# Reading an antibody interface with Q58428

The target is the protein with UniProt accession Q58428, or possibly one domain of it: SGGKDINYIEVNYEIKKGSLFPPGFVDCNENISYNDEVVLIKDDTFLGIGRALMSGFEMKKAKHGALVNIRNVKS

The starting binder is an antibody Fv, made of heavy-chain and light-chain variable domains: VH: QITLKESGPTLVKPTQTLTLTCSFSGFSLTTSGMGVGWIRQPPGKALEWLALIDYDDDKYHTTSLKTRLTISKDTSKNQVVLTMTNMDPVDTATYYCARYYYDKLKGSLYFDYWGQGTTVTVSS VL: ELVLTQPPSVSAAPGQKVTISCSGSSSNIDNNYVSWYQQLPGTAPKLLIYDNNKRPSGIPDRFSGSKSGTSATLGITGLQTGDEADYYCGTWDTYRRGYVFGGGTELTVL

Predicted structure:
């Protein structure tokens, strides 16, 4: 992952447009805020961009609900 | 064979604390993805979700009532307990417990089995 | 405060089709899975549709669900008098960190 100032979200699967749910979540910058633009990564590879549906701090604790609206997936 | 049944007082006075127990069979809260939630329905009105608790002891409460609600479980007894403080006549409702399944692959959540409900009246 | 909006009532004759809408937001319907519940008079709710468009065992295929953006729709074809009930949409709301139900729709079969 990049530095602490980057709004990254690490996932465990190859994403598609839609929503990121907790089972696919690995880690994130906890300083992400609701509605921030975020970059989705897997194994240090950029996968796409999305919009946060909760704070990064809350994402690390969430059990239920979509975490990110995935808006673009790298083709 | 999955059943849930609500029990507790049917009449409480304003300011008292309500304690409801959901006793269930046919599933266990030791099973990954399983959980129990509480939903109420005032007479003639819509369903209102209150709280839920899962196999992993994660808990969620409706925001407007969070300070008044406590949810807990006793996995060995197949029971979930809801406590609601400072009862008011507007809390008069039928209270249901329901099982939910949380799909750990997709993250979907839905209430697939419901108890019959218990009616609680809050009155002087 | 209503998070999910449904029409208060709908009606149609036996054999006809109705749709019941459920309007929400990006925090709920758009990004989370939608379910529908049927509540027959005097009974507990029953799961009718889950995962937007799937039917549990025992629910006939004349009940269907769909969603587009922040709106979900329950479709019922071949209406029967036994379908008279209240219908609720439900889904997780990520921002509120909890489950939400629609206000309910009373279906009358004339």
């Amino acid at each position: 992952s990049g530095g602490k100032d980057i709004n990254y979200i690490e996932v465990n699967y190859e994403i598609k447009k839609g929503s990121l749910f907790p089972p696919g979540f690995v880690d994130c910058n906890e300083n992400i805020s609701y509605n921030d633009e975020v970059v989705l990564i897997k194994d240090d590879t950029f996968l796409g961009i999305g919009r946060a549906l909760m704070s990064g701090f809350e994402m690390k604790k969430a059990k239920h609900g979509a975490l990110v609206n995935i808006r673009n997936v790298k083709s | 064979q999955i059943t849930l049944k609500e029990s507790g007082p049917t009449l409480v006075k304003p300011t008292q604390t309500l304690t409801l127990t959901c006793s269930f069979s046919g599933f266990s809260l030791t099973t990954s993805g399983m959980g129990v939630g509480w939903i109420r329905q005032p007479p003639g009105k819509a369903l209102e979700w209150l709280a839920l608790i899962d196999y992993d002891d994660d808990k969620y409460h409706t925001t407007s009532l969070k300070t008044r609600l406590t949810i807990s479980k006793d996995t060995s007894k197949n029971q979930v307990v809801l406590t609601m403080t400072n009862m008011d006549p507007v809390d008069t409702a039928t209270y249901y417990c329901a099982r939910y399944y949380y799909d750990k692959l997709k993250g979907s959540l839905y209430f697939d089995y419901w108890g019959q409900g218990t009616t609680v009246t809050v009155s002087s | 405060e209503l998070v999910l909006t449904q029409p208060p009532s709908v009606s149609a004759a036996p054999g006809q089709k109705v749709t019941i809408s459920c309007s929400g937001s990006s925090s709920n319907i758009d990004n989370n899975y939608v379910s529908w519940y049927q509540q027959l008079p005097g009974t507990a709710p029953k799961l009718l549709i889950y995962d937007n468009n799937k039917r549990p065992s025992g629910i006939p295929d004349r009940f269907s669900g769909s969603k587009s953006g922040t709106s979900a729709t329950l479709g019922i074809t071949g209406l029967q008098t036994g379908d008279e009930a209240d219908y609720y949409c439900g889904t997780w709301d990520t921002y509120r960190r909890g489950y939400v139900f629609g206000g309910g729709t009373e279906l009358t079969v004339l």

The site centres on a target loop running through K63, H64, G65 and A66. Around it lie the target's S19, the ring-bearing trio F21, P22 and P23, and a surface that includes Y34, L53, E58 and N69. Residues are numbered sequentially along each chain, without an antibody numbering scheme.

All structures and binding outcomes here are computed, and none has been measured. Each variant is built on, and compared with, the best design so far, which we call the reference.

## The target's A66 backbone and the edges of the site

Light-chain N32, in CDR-L1, hydrogen-bonds to the backbone of target A66. Could N32Q give the binder a tighter hold on the target?

No, the predicted hold is far looser. The variant cannot be placed on the target with confidence, so we have no new contacts to inspect. Glutamine keeps the amide but carries it one carbon farther out. A backbone partner has little freedom to adjust, so the extra reach probably spoils the fit.

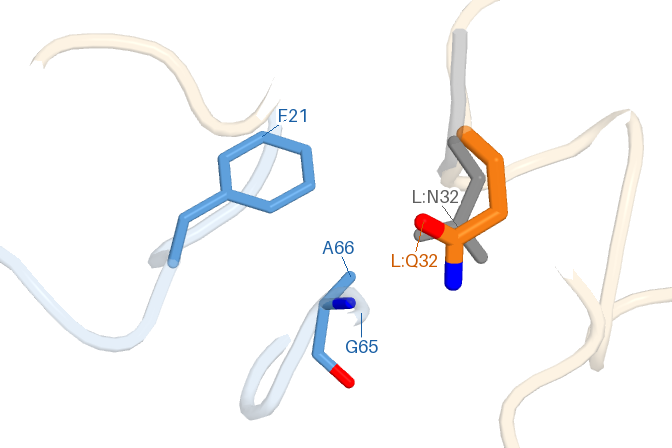
Light-chain N32Q is shown with the old side chain in gray, the new one in orange, and target F21, G65 and A66 in blue. These views use one predicted model apiece and draw its polar contacts as dashes; the text counts only contacts that most of the models share.

Heavy-chain K106, in CDR-H3, only grazes target F21. Does K106N send binding up or down, or leave it flat?

Flat, by prediction, and the reference stays. Asparagine grazes the same residue, while light-chain Y95 loses its packing against target Y34. With so little contact at the mutated position, there seems to be little at stake in this exchange.

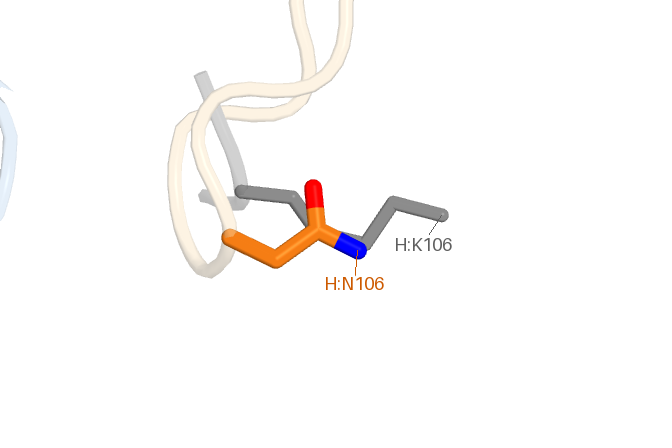
Heavy-chain K106N is shown, with no target residue near enough to be drawn.

Return to light-chain N32 and its hydrogen bond to the target's A66 backbone. Which word fits the binding of the N32S variant, stronger or weaker?

Weaker, and the predicted loss is large. Again no reliable bound arrangement emerges. Serine can form hydrogen bonds, but it is shorter and lacks the amide. Since a longer and a shorter polar residue both fail, we can infer that this spot needs the particular reach and geometry of asparagine.

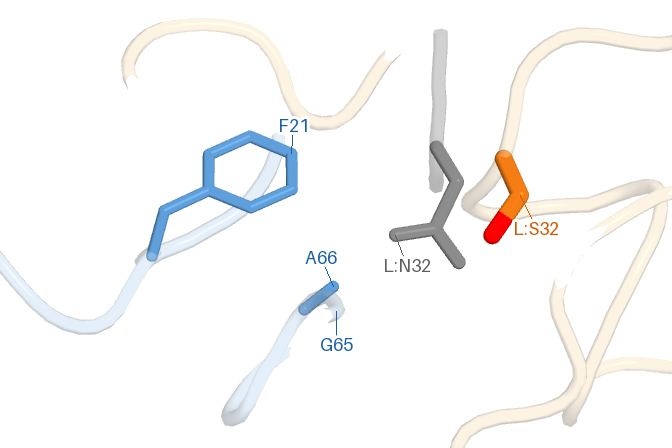
Light-chain N32S is shown beside target F21, G65 and A66.

Light-chain Y95, in CDR-L3, rests against target Y34. Does the Y95L variant still hold onto the target as well as before?

Yes, it is predicted to hold about as well, so the reference is unchanged. Leucine finds no lasting contact, and light-chain T94 and R97 lose their packing on target L53 and E58, respectively. Light-chain N31 gains a hydrogen bond to target N69. That bond may compensate, or the aromatic contact may simply be worth little.

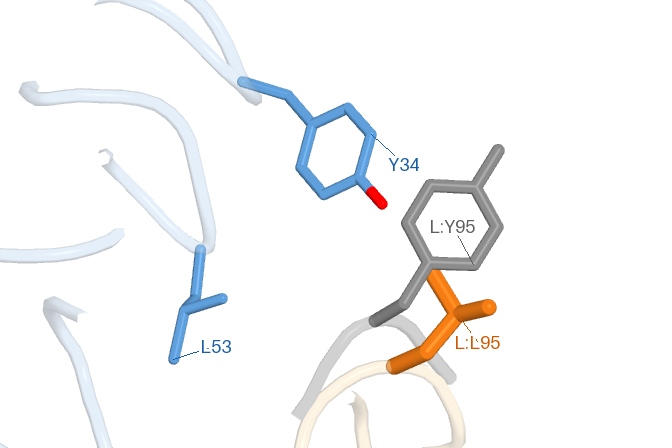
Light-chain Y95L is shown with target Y34 and L53.

Consider heavy-chain K106 again, with its faint touch on target F21. Should we expect K106S to leave binding intact, or change it?

Change it, slightly for the better in the prediction, and this variant becomes the reference. Serine merely brushes target F21 and P23, so the contacts do not explain the gain. Asparagine also removes the positive charge, without benefit, which suggests that small size may be the useful feature.

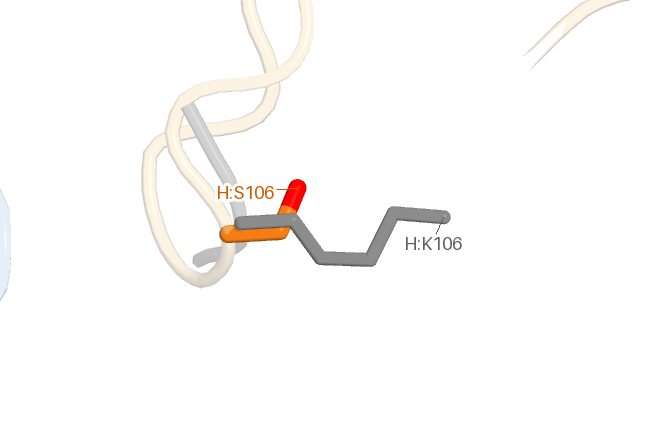
Heavy-chain K106S is shown, with no target residue within drawing distance.

## Around the target's prolines and K63

Heavy-chain K104 just reaches target P23, while light-chain T94 leans on target L53 and hydrogen-bonds to the A66 backbone. Is complex formation favoured or disfavoured by heavy-chain K104Y together with light-chain T94S?

Favoured, as modelled, and both mutations pass into the reference. Serine keeps the hydrogen bond and gives up the packing, so threonine's methyl group looks dispensable. The tyrosine still only skims target P23. A ring may suit that nonpolar neighbourhood better than a charge, but the contacts offer no clear explanation, and neither mutation can claim the gain alone.

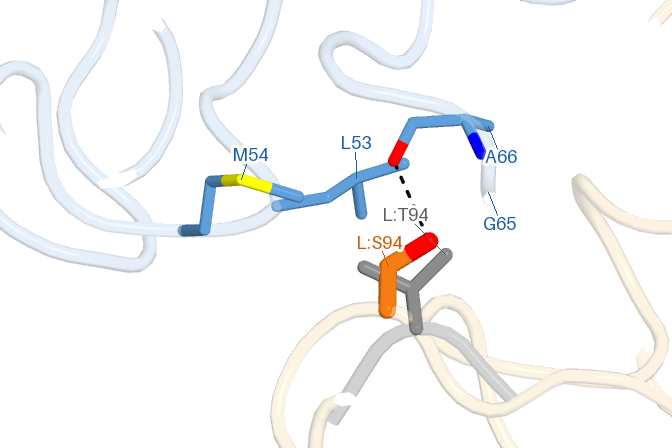
Light-chain T94S is shown with target L53, M54, G65 and A66.

Heavy-chain D58, in CDR-H2, lies against target K63, and heavy-chain L109, in CDR-H3, lies against target H64. Could D58K with L109Q tighten the hold?

No, the computed hold is looser, and the pair is dropped. The new lysine only grazes target K61 and H64, and the glutamine scarcely meets target G65. Target K63 gains a salt bridge with heavy-chain D54, plus a hydrogen bond and packing with heavy-chain Y55, but its backbone loses the bond to heavy-chain Y60. Light-chain Y33 also comes off target F21. Placing a positive charge near two target lysines is a plausible cost, though we cannot separate it from the effect of the glutamine.

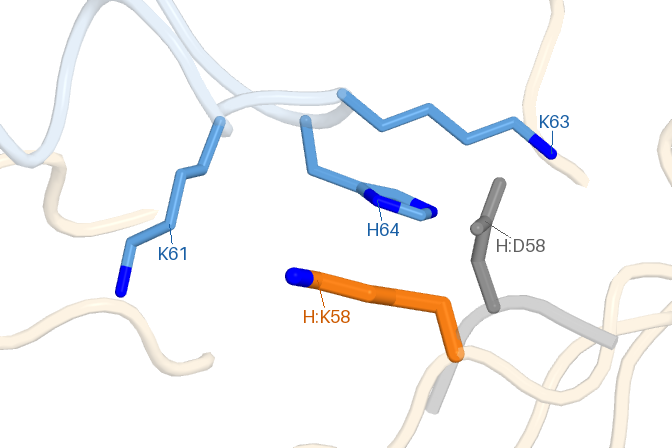
Heavy-chain D58K is shown with target K61, K63 and H64.

Heavy-chain G107 makes marginal contact with target F21, as light-chain D30 does with target N69. Up, down or flat: where does binding go with heavy-chain G107W and light-chain D30T?

Slightly down, in the prediction, so neither is kept. Tryptophan settles against target P23, while threonine has no steady partner. Heavy-chain Y102 trades its hydrogen bond to the target's K63 backbone for one to H64. The cost might come from losing glycine's flexibility or from losing the acid. Either way, added packing does not guarantee a better design.

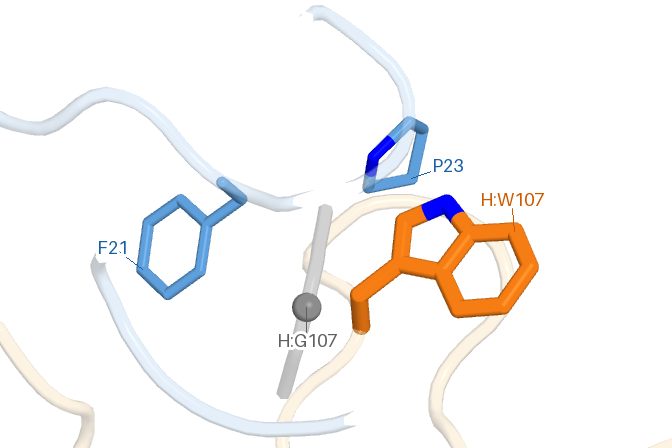
Heavy-chain G107W is shown with target F21 and P23.

Heavy-chain L105 lightly touches target P23, and light-chain D30 is still at the fringe of target N69. Is binding stronger or weaker with heavy-chain L105Y and light-chain D30E?

Stronger, by prediction, and the pair joins the reference. Heavy-chain Y105 now packs against target P23, and its neighbour Y104 against both target P22 and P23. Heavy-chain Y100 gains a hydrogen bond to target H64, although light-chain Y33 loses its packing on target F21. The glutamate remains a marginal contact. Aromatic faces sit well on proline rings, which makes the tyrosines an attractive explanation, but the two mutations are not tested apart.

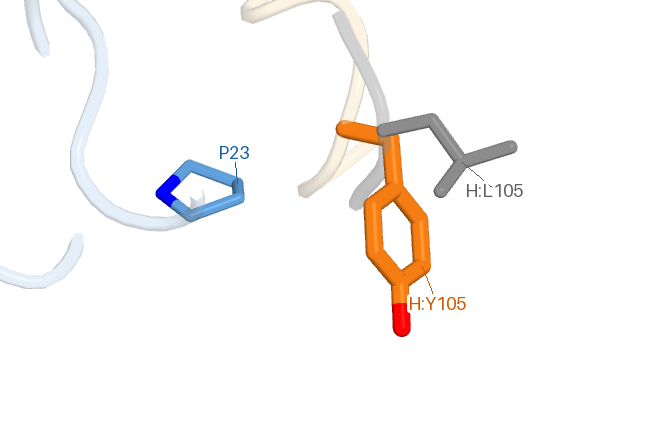
Heavy-chain L105Y is shown beside target P23.

## The residues around target H64

Light-chain W92, in CDR-L3, covers target H64 and G65 and hydrogen-bonds to the H64 backbone. Does the W92L variant hold on as well as the reference?

No, it is predicted to hold on far less well, and tryptophan stays. Leucine hardly reaches either residue. Heavy-chain Y100 loses its bond to target H64, and heavy-chain Y104 and Y105 lose their packing on target P22 and P23, respectively. New contacts elsewhere, including a hydrogen bond from heavy-chain Y60 to target H64, do not make up for it. The broad ring probably helps seat the target against both chains.

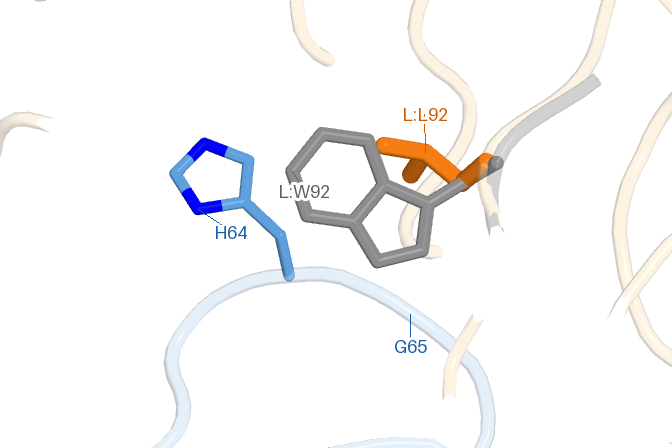
Light-chain W92L is shown with target H64 and G65.

Heavy-chain L109 offers target H64 a purely nonpolar surface. Should we expect L109E to leave binding intact, or change it?

Change it, for the better as computed, and this becomes the reference. The glutamate hydrogen-bonds to target H64, and so does heavy-chain D54. Meanwhile, that histidine loses its bond to heavy-chain Y100 and its backbone bond to light-chain W92. A histidine ring can donate hydrogen bonds, so carboxylates are likely to be good partners here. The earlier glutamine at this position makes no such bond, but it comes with heavy-chain D58K and is no clean test of charge.

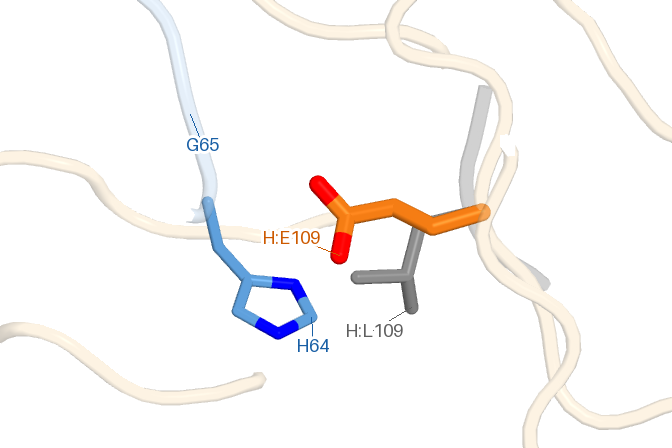
Heavy-chain L109E is shown with target H64 and G65.

In this reference, light-chain W92 still packs against target H64. Is complex formation favoured or disfavoured by W92Y?

Neither: predicted binding is about equal, and the reference stands. Tyrosine covers target H64 and G65. Some contacts lapse at no evident net cost, including the bond from heavy-chain D54 to target H64 and the salt bridge from light-chain R97 to target E58. Set beside leucine, this suggests that an aromatic face is what matters, although the two variants start from different references.

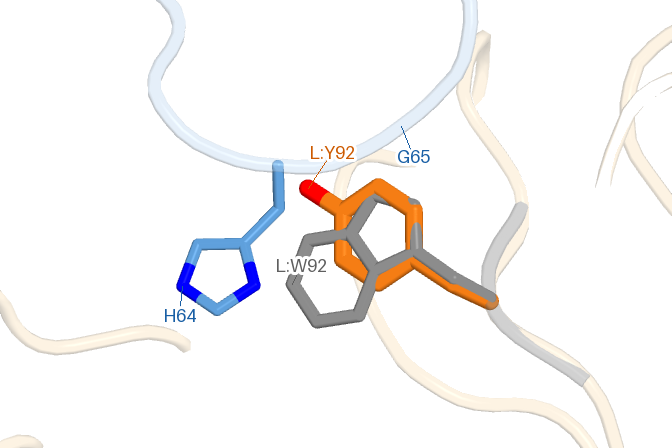
Light-chain W92Y is shown beside target H64 and G65.

## The light chain beside target E58 and L53

Light-chain R97 packs against target E58 and forms a salt bridge with it, but also sits near the like charge of target K61. Could R97K give a tighter hold?

No, the modelled hold is looser, so arginine remains. Lysine keeps both the salt bridge and the packing. Farther away, heavy-chain D54 loses its bond to target H64, and heavy-chain Y104 and Y105 come off target P22 and P23, respectively, while heavy-chain E109 and light-chain Y33 gain contacts. Charge alone seems insufficient, and arginine's longer, flat-ended side chain may help set how the partners meet.

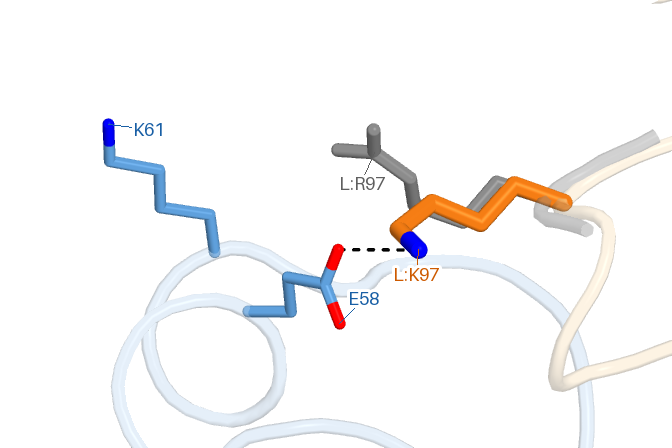
Light-chain R97K is shown with target E58 and K61.

Light-chain S26, in CDR-L1, skims target Y34 and L53, while light-chain R97 pairs with target E58. Does S26F combined with R97K take binding up or down, or leave it flat?

Flat, as predicted, and the pair is not carried forward. Phenylalanine nestles against target Y34, R51, A52, L53 and N69. Lysine again keeps the salt bridge, and the same proline contacts are lost. Since R97K alone does worse, S26F appears to repay that cost, probably by burying more surface. Its effect alongside arginine is untested.

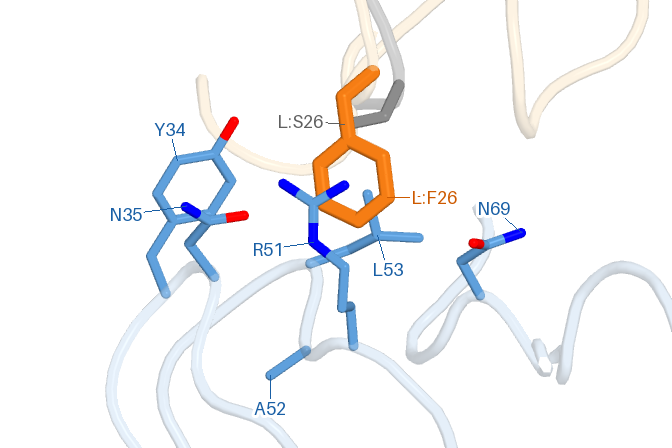
Light-chain S26F is shown with target Y34, N35, R51, A52, L53 and N69.

## The whole interface

The best design carries heavy-chain K104Y, L105Y, K106S and L109E with light-chain D30E and T94S, and is predicted to bind far better than the start.

Its sequence is: VH: QITLKESGPTLVKPTQTLTLTCSFSGFSLTTSGMGVGWIRQPPGKALEWLALIDYDDDKYHTTSLKTRLTISKDTSKNQVVLTMTNMDPVDTATYYCARYYYDYYSGSEYFDYWGQGTTVTVSS VL: ELVLTQPPSVSAAPGQKVTISCSGSSSNIENNYVSWYQQLPGTAPKLLIYDNNKRPSGIPDRFSGSKSGTSATLGITGLQTGDEADYYCGTWDSYRRGYVFGGGTELTVL

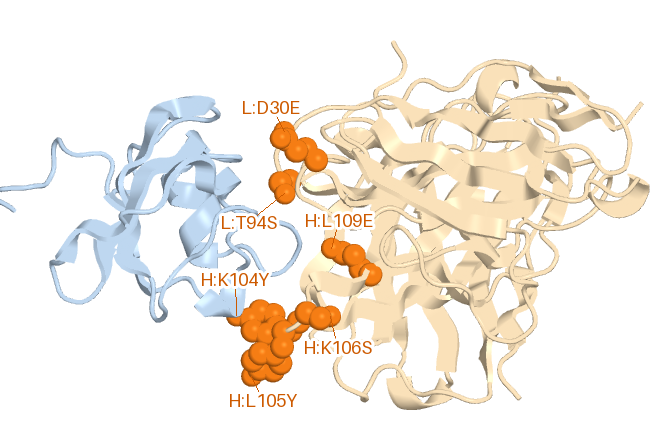
The final complex is shown with the target in pale blue, the binder in pale orange, and the side chains that differ from the start as orange spheres.

So what does this target want from a binder? The predictions favour a close fit to its K63 to A66 loop. The target's A66 backbone takes hydrogen bonds from asparagine at light-chain 32 and a small hydroxyl side chain at light-chain 94. Target H64 is best served by an aromatic ring at light-chain 92 and glutamate at heavy-chain 109, supported by heavy-chain D54 and nearby tyrosines. Target K63 pairs with the acids at heavy-chain 56 and 58.

Around that core, the favoured design lays tyrosines from heavy-chain 104 and 105 on the target's proline patch, keeps heavy-chain 106 small, and meets target E58 with arginine at light-chain 97.

The predictions argue most strongly against lengthening or shortening light-chain N32 and against removing the ring at light-chain 92. They also discourage lysine alone at light-chain 97. With less certainty, because these mutations come with partners, they warn against a positive charge at heavy-chain 58 and a bulky residue at heavy-chain 107.